The target is a DNA polymerase beta domain protein region from Spirosoma.

Target sequence: MTDEQFLQAVKRQVCELDPQAEVWLFGSRARGDARDDSDWDFFVLTDKPVNWTYKRQLRDHLYDVGFNTNHIISTIIQSTKDVPFLAATDLYQNVMDEGKRL

Starting nanobody (both chains are numbered sequentially): QVQLQESGGGLVQAGGSLRLSCAASGSVSSSATWTWYRQAPGKQREWVATMYSDGSTGYASSVEGRFTLSRDNAKNTVYLQMNSLKPEDTAVYYCNLAQRSGAYWGQGTQVTVSS

Computed backbone of the complex, before any changes:
């Protein structure tokens, strides 16, 4: 499975759970300076409540993709309602500057 | 600092259209995120639509297919085209600009959709 096929699979699984979610790849994989053992970092914006149930469901949807590719998937999940409060953070701005929207 | 001015609100009958504008004065980053929120009386503010730094857009399910964001970078302005309006779209619409220097809000524009 190519990296692009992997990213498309991640997007599909997120959208099966949450068709309105927005997904970015960020971090070293998006910058192009990842090591072979680097995580695959995803930033997810949703208008659904961000709680333990949502987070568990998303992890369950991504399990097979991560297992079958031997990729470590890491997610940060935030609400669209919180963007005004997140915008000043380095994390959010780095995602918007360097991230790849899927 | 950045100041935002919304315009284009008003009274319209159900099925009608309005176009909201949000113009920024001051320095707008190429990485800025523009978001529309709305708040009806007695309800919590809700997300409507976002334009991300790469020009891509996301919409709340309640408005997708009816509302369209666009941008004019030369004017530092975003537009919300609202078609097929419903009474439940009645709210004060707020523009937010979020960038590394901070988050900035307009004062809001009233949209009223009569049945």
């Amino acid at each position: 499975m190519t990296d692009e096929q992997f990213l498309q699979a991640v997007k599909r699984q997120v959208c099966e759970l949450d068709p309105q979610a927005e997904v970015w790849l960020f971090g070293s994989r998006a910058r192009g300076d990842a090591r072979d053992d680097s995580d695959w970092d995803f930033f997810v914006l949703t208008d659904k409540p961000v709680n333990w149930t949502y987070k568990r469901q998303l992890r369950d949807h991504l399990y097979d993709v991560g297992f079958n590719t031997n990729h470590i998937i890491s997610t940060i999940i935030q609400s669209t309602k919180d963007v005004p409060f997140l915008a000043a953070t380095d994390l959010y701005q780095n995602v918007m500057d360097e991230g790849k929207r899927l | 600092q950045v100041q935002l001015q919304e315009s284009g609100g008003g009274l319209v009958q159900a099925g009608g259209s309005l176009r909201l504008s949000c113009a920024a004065s001051g320095s707008v980053s190429s990485s800025a995120t523009w978001t529309w929120y709305r708040q009806a009386p007695g309800k919590q503010r809700e997300w409507v639509a976002t334009m991300y730094s790469d020009g891509s857009t996301g919409y709340a399910s309640s408005v997708e297919g009816r509302f369209t964001l666009s941008r004019d970078n030369a004017k530092n302005t975003v537009y919300l085209q609202m078609n097929s309006l419903k009474p439940e779209d009645t709210a004060v619409y707020y523009c937010n600009l979020a960038q590394r220097s901070g988050a900035y809000w307009g004062q809001g524009t009233q949209v009223t959709v009569s049945s």

All structures and binding outcomes here are computational predictions, and none has been measured.

The first round combines Y52->R and S53->N in the nanobody's CDR2, and the variant shows much poorer predicted binding than the starting design. Originally, the Y52 ring rests against target residues E22, W24, L45 and M96, while S53 hydrogen-bonds to the backbone of the target's M96. The variant cannot be placed reliably on the target, so its contacts are unknown.

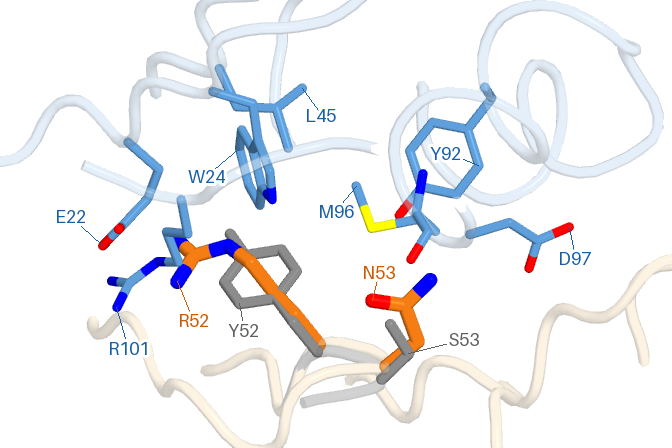
Y52->R and S53->N overlaid on the earlier pose near target E22, W24, L45 and M96, with old side chains in gray, new ones in orange and target residues in blue. Only one of the repeated predictions is pictured each time, with dashes for its possible hydrogen bonds; the discussion ignores those that don't recur across predictions.

The next round makes Y52->R alone, and the predicted effect on affinity is strongly detrimental. Again no dependable pose emerges, so the arginine is enough to cause a large loss. Although it could in principle pair with the target's E22, a long, flexible cation is probably a poor substitute for a ring against the nonpolar W24, L45 and M96.

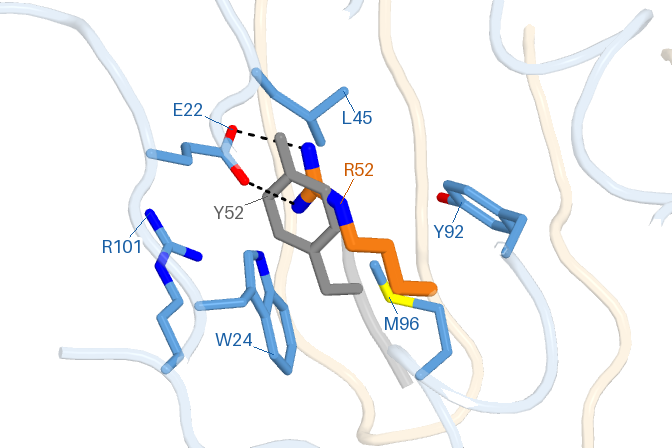
Y52->R with target E22, W24, L45 and M96.

Pairing T35->H in CDR1 with S53->A in CDR2 makes predicted binding weaker. The binder's T35 only grazes V83 of the target, and the variant's pose is uncertain. Histidine may be too bulky there, but alanine also removes the hydroxyl that bonds to the target's M96 backbone, and this round cannot separate the two effects.

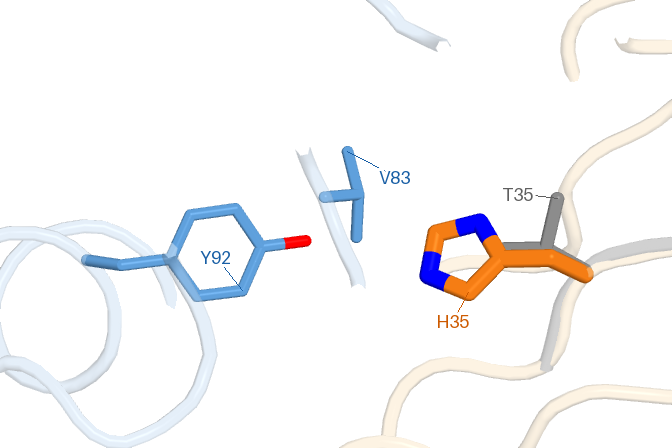
T35->H overlaid on the earlier pose, near target V83 and Y92.

Following Y52->Q and G58->D, both in CDR2, the modelled complex is far less stable. No reliable pose is found. Glutamine gives up the ring at 52, and aspartate puts a negative charge where glycine lay just within reach of the target's E22. Lost packing and charge repulsion are both plausible causes.

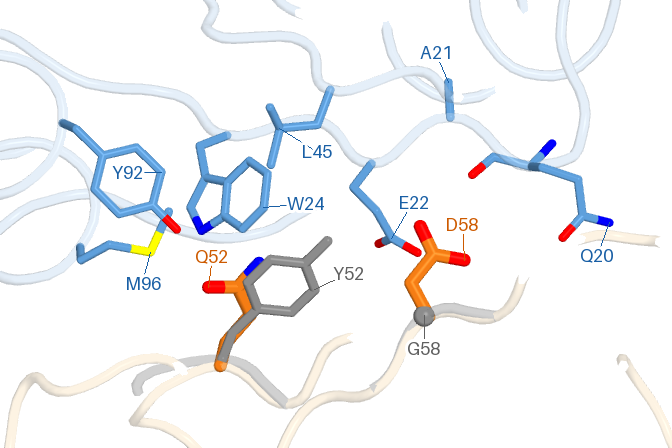
Y52->Q and G58->D overlaid on the earlier pose, near target E22, W24, L45 and M96.

The G58->K, R100->N variant shows much poorer predicted binding. In the starting design, R100 of CDR3 forms salt bridges with the target's helical D90 and D97 and lies against Q93. Asparagine is too short to mimic this and carries no charge. Lysine might complement the target's E22, but it adds bulk where there was none, and without a trustworthy pose neither change can be singled out.

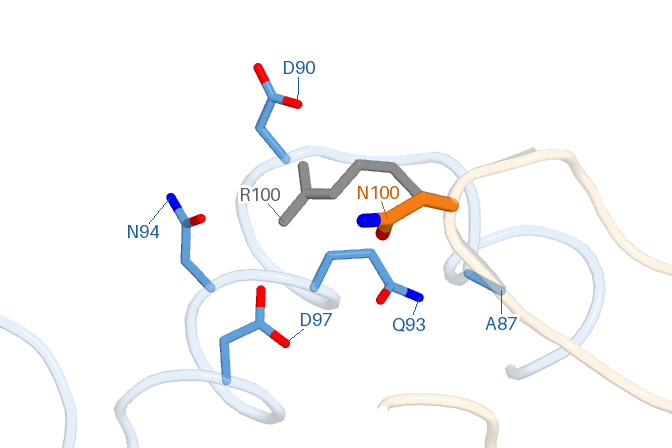
R100->N overlaid on the earlier pose, near target D90, Q93 and D97.

With T33->I in CDR1 and S56->T in CDR2, the expected effect on affinity is strongly detrimental. The binder's T33 hydrogen-bonds to target Y92, and its S56 both bonds to and leans on target R101. The variant's placement is unresolved. Threonine preserves a hydroxyl at 56 whereas isoleucine removes the one at 33, so the latter is the likelier culprit.

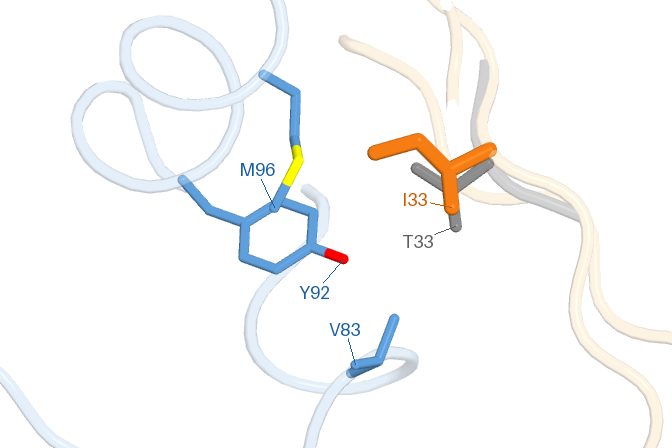
T33->I with target V83, Y92 and M96.

Changing N96->K and A103->F in CDR3 makes predicted binding much weaker. Both original residues sit against the target's P84, as do framework residues Y37 and W105. The variant has no convincing pose, and a reasonable inference is that this closely surrounded proline leaves too little room for one or both larger side chains.

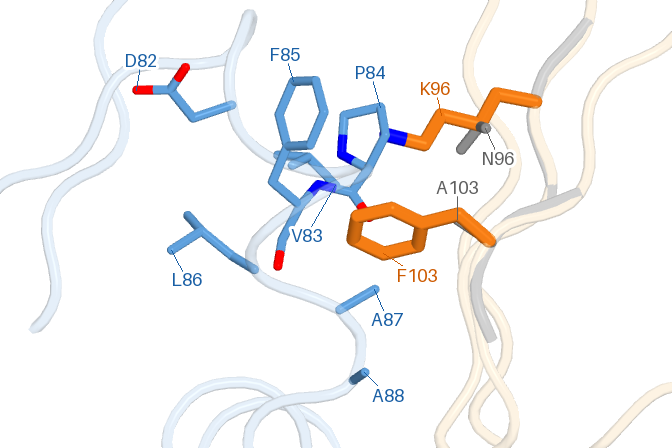
N96->K and A103->F overlaid on the earlier pose, near target V83, P84 and A87.

Following S31->G in CDR1 and S53->A in CDR2, the modelled complex is more stable, and this variant replaces the starting design as the current lead. S31 had hydrogen-bonded to target D97, whereas glycine only brushes Q93. A53 loses the bond to the target's M96 backbone and makes no lasting contact. Meanwhile, the backbone of binder T57 gains a hydrogen bond to target R101. The loops may settle better without the serines, though the contacts explain the gain only partly. Since A53 is acceptable here, suspicion for the earlier loss shifts toward T35->H.

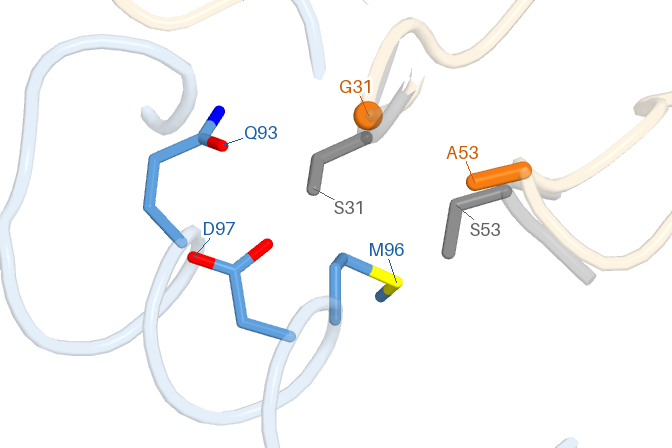
S31->G and S53->A with target Q93, M96 and D97.

The S56->T, A103->S variant shows much better predicted binding and becomes the current lead. T56 keeps serine's hydrogen bond and packing with target R101. At 103, where alanine simply touched the target's P84, serine hydrogen-bonds to that residue's backbone. Elsewhere, the binder's G31 backbone bonds to Q93, its T33 settles against Y92 and its A53 meets M96, although its R100 loses the salt bridge to D97. These small additions seem to refine the fit without crowding it, but the credit belongs to the pair. The result also strengthens the case against T33->I, the previous partner of T56.

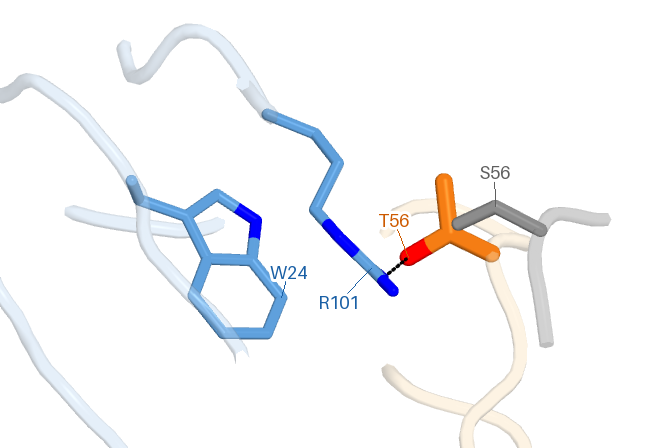
S56->T with target W24 and R101.

For T57->F in CDR2 with R100->Y in CDR3, the predicted effect on affinity is strongly detrimental. The nanobody adopts a different pose. The backbone bond from position 57 to target R101 disappears, and phenylalanine finds no stable partner. Y100, lacking arginine's salt bridge to target D90 and its contact with Q93, merely skims target D60. Losing the charge pair may help dislodge the binder, though the added ring at 57 could also contribute.

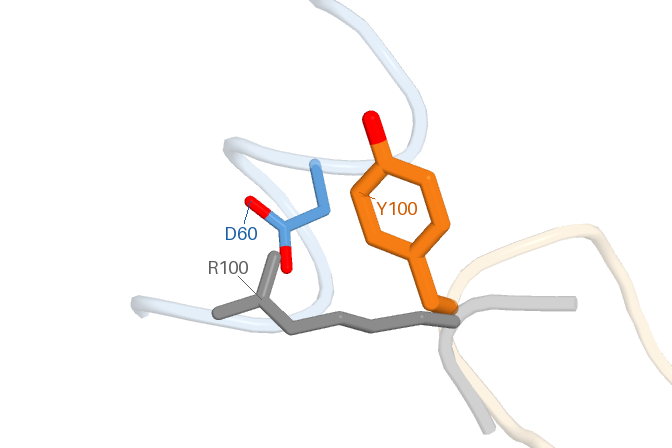
R100->Y near target D60, with the earlier binder overlaid on the variant's pose.

Together, T50->K and Y59->A in CDR2 make predicted binding much weaker. T50 had only slight contact with target V83, and lysine reaches T80 instead. Y59 lightly touched target Q20 and E22, while alanine retains only a trace of contact with Q20. Binder T33 trades its packing on Y92 for V83, and W47 gains a hydrogen bond to target D47, but Y37 loses its bond to the target's T80 backbone. The new contacts apparently fail to repay the disturbance of established ones.

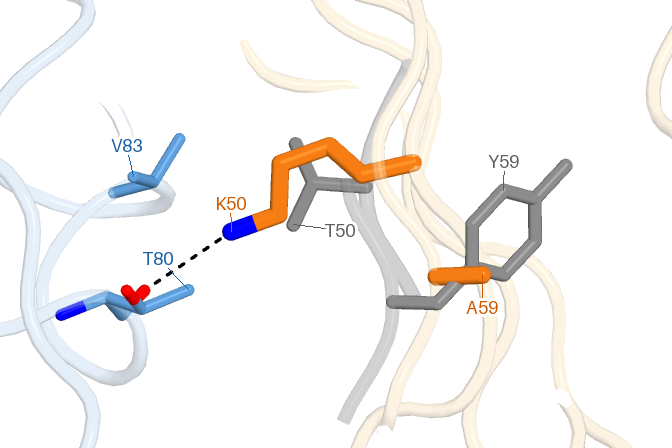
T50->K and Y59->A with target T80 and V83.

Following G31->A and T35->I in CDR1, the modelled complex is far less stable. A31 loses glycine's backbone bond to target Q93. I35 presses against target V83, which threonine hardly reached, but binder T33 no longer nestles against Y92, A53 leaves M96, and binder D54 loses a hydrogen bond to target W24. One reading is that added bulk near V83 props the neighbouring surfaces apart.

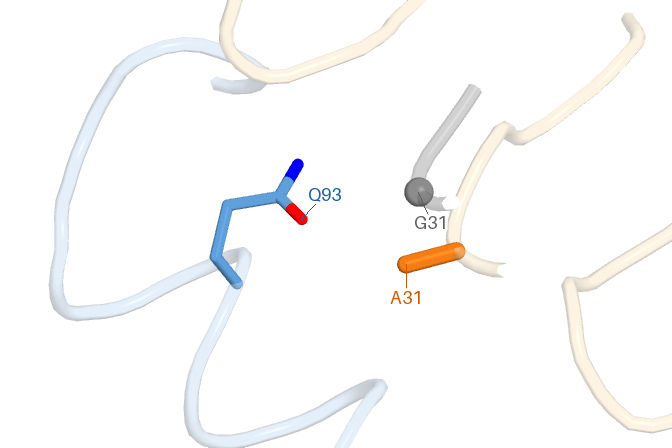
G31->A with target Q93.

The variant with G31->N and, in CDR3, A98->L shows much poorer predicted binding. The small A98 fits against the target's P84 and A87, whereas leucine ends up against target F67 in a different pose. N31 has no persistent contact, and the bond to target Q93 is gone. Leucine may simply be too large for the original site, although it is not tested alone.

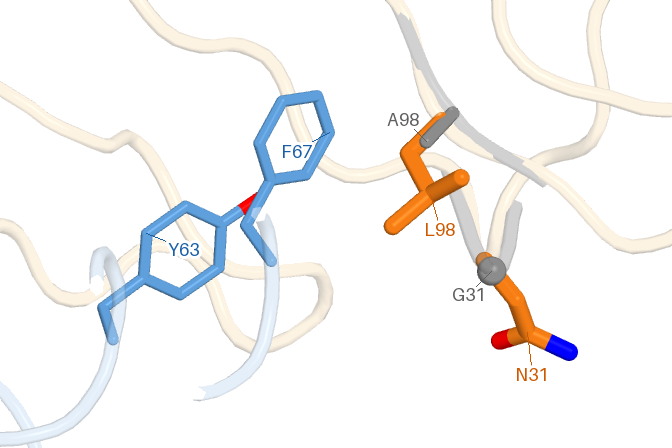
A98->L and G31->N near target Y63 and F67, with the earlier binder overlaid on the variant's pose.

For Y52->H alone, the predicted effect on affinity is beneficial, and the variant becomes the current lead. In the preceding lead, tyrosine lies against target E22, W24, L45, Y92 and M96. Histidine gives up L45 but keeps the others, and adds hydrogen bonds to E22 and Y92. Its compact ring seems to suit a site that offers both nonpolar surface and polar partners. Arginine and glutamine can also form hydrogen bonds, but neither supplies an aromatic ring.

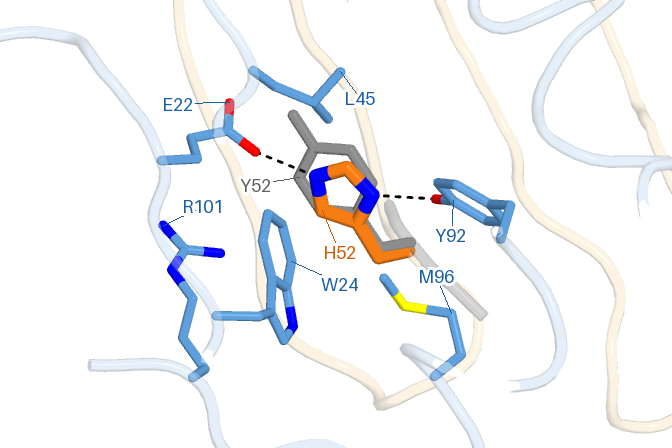
Y52->H with target E22, W24, L45, Y92 and M96.

Combining T50->I with R100->L makes predicted binding much weaker. I50 turns a glancing contact with target V83 into close packing, and binder T35 now meets V83 too. L100 lies along target T89, D90 and Q93 but cannot form arginine's salt bridge. Binder H52 also loses its packing with Y92, and D54 loses its bond to W24 and its contact with M96. As with I35, more contact at V83 accompanies a looser CDR2, though the missing charge could matter as much.

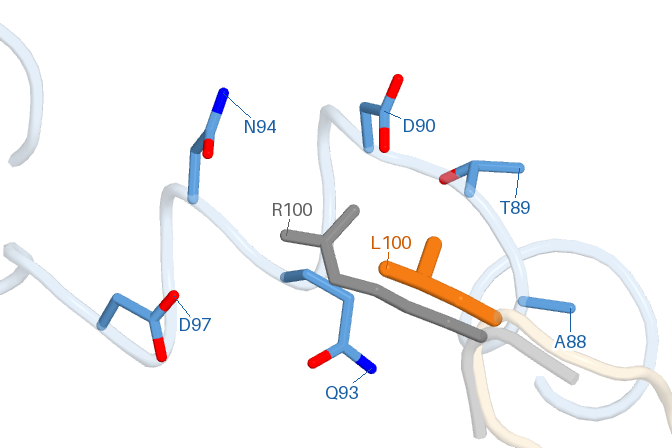
R100->L with target T89, D90 and Q93.

Following G31->T alone, the modelled complex is about equally stable, and the current lead is kept. Glycine's backbone bond to target Q93 gives way to a faint touch, so that bond appears dispensable. This tolerance suggests that the losses with A31 and N31 owe more to their partners, T35->I and A98->L.

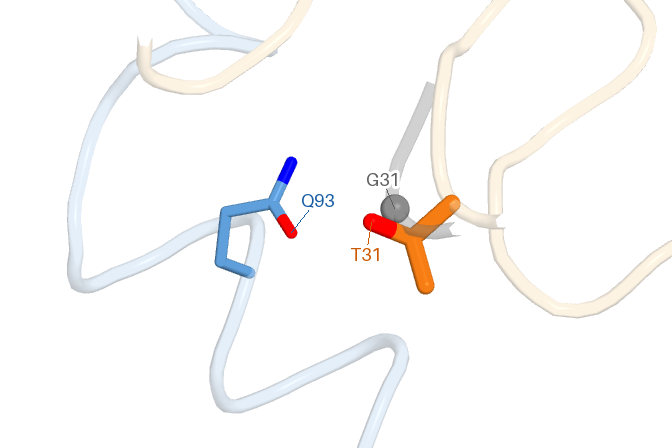
G31->T with target Q93.

The best design overall carries S31->G, Y52->H, S53->A, S56->T and A103->S. It is predicted to bind far better than the starting nanobody, and its modelled interface is confident.

Final sequence: QVQLQESGGGLVQAGGSLRLSCAASGSVSSGATWTWYRQAPGKQREWVATMHADGTTGYASSVEGRFTLSRDNAKNTVYLQMNSLKPEDTAVYYCNLAQRSGSYWGQGTQVTVSS

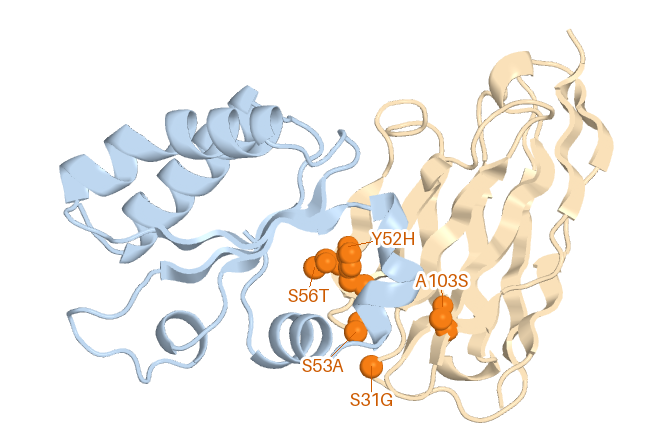
The final complex, with the target in pale blue, the binder in pale orange and side chains that differ from the start as orange spheres.

For this target, the predictions favor an aromatic ring at binder position 52, preferably histidine, which packs with the target's W24 and M96 while bonding to E22 and Y92. Around it they favor compact residues: T33 bonding to target Y92, A53 against M96, D54 bonding to W24, and T56 with the T57 backbone holding R101. Arginine is favored at binder position 100, opposite target D90. Every variant replacing it fares much worse, though each also carries a second change.

Around the target's P84, the predictions favor small binder residues, namely N96, A98 and a hydrogen-bonding S103, flanked by framework Y37 and W105. The framework also contributes W47 against target D47 and T80, and E64 bonding to Q20. Binder position 31 is more forgiving, accepting glycine or threonine.

The clearest thing to avoid is arginine at binder position 52. On the less direct evidence of paired changes, the predictions also disfavor removing the hydroxyl at 33, adding charge at 58, enlarging 35 or 50 beside the target's V83, and placing bulky side chains at 96, 98 or 103. They favor modest changes that add hydrogen bonds while preserving the existing fit.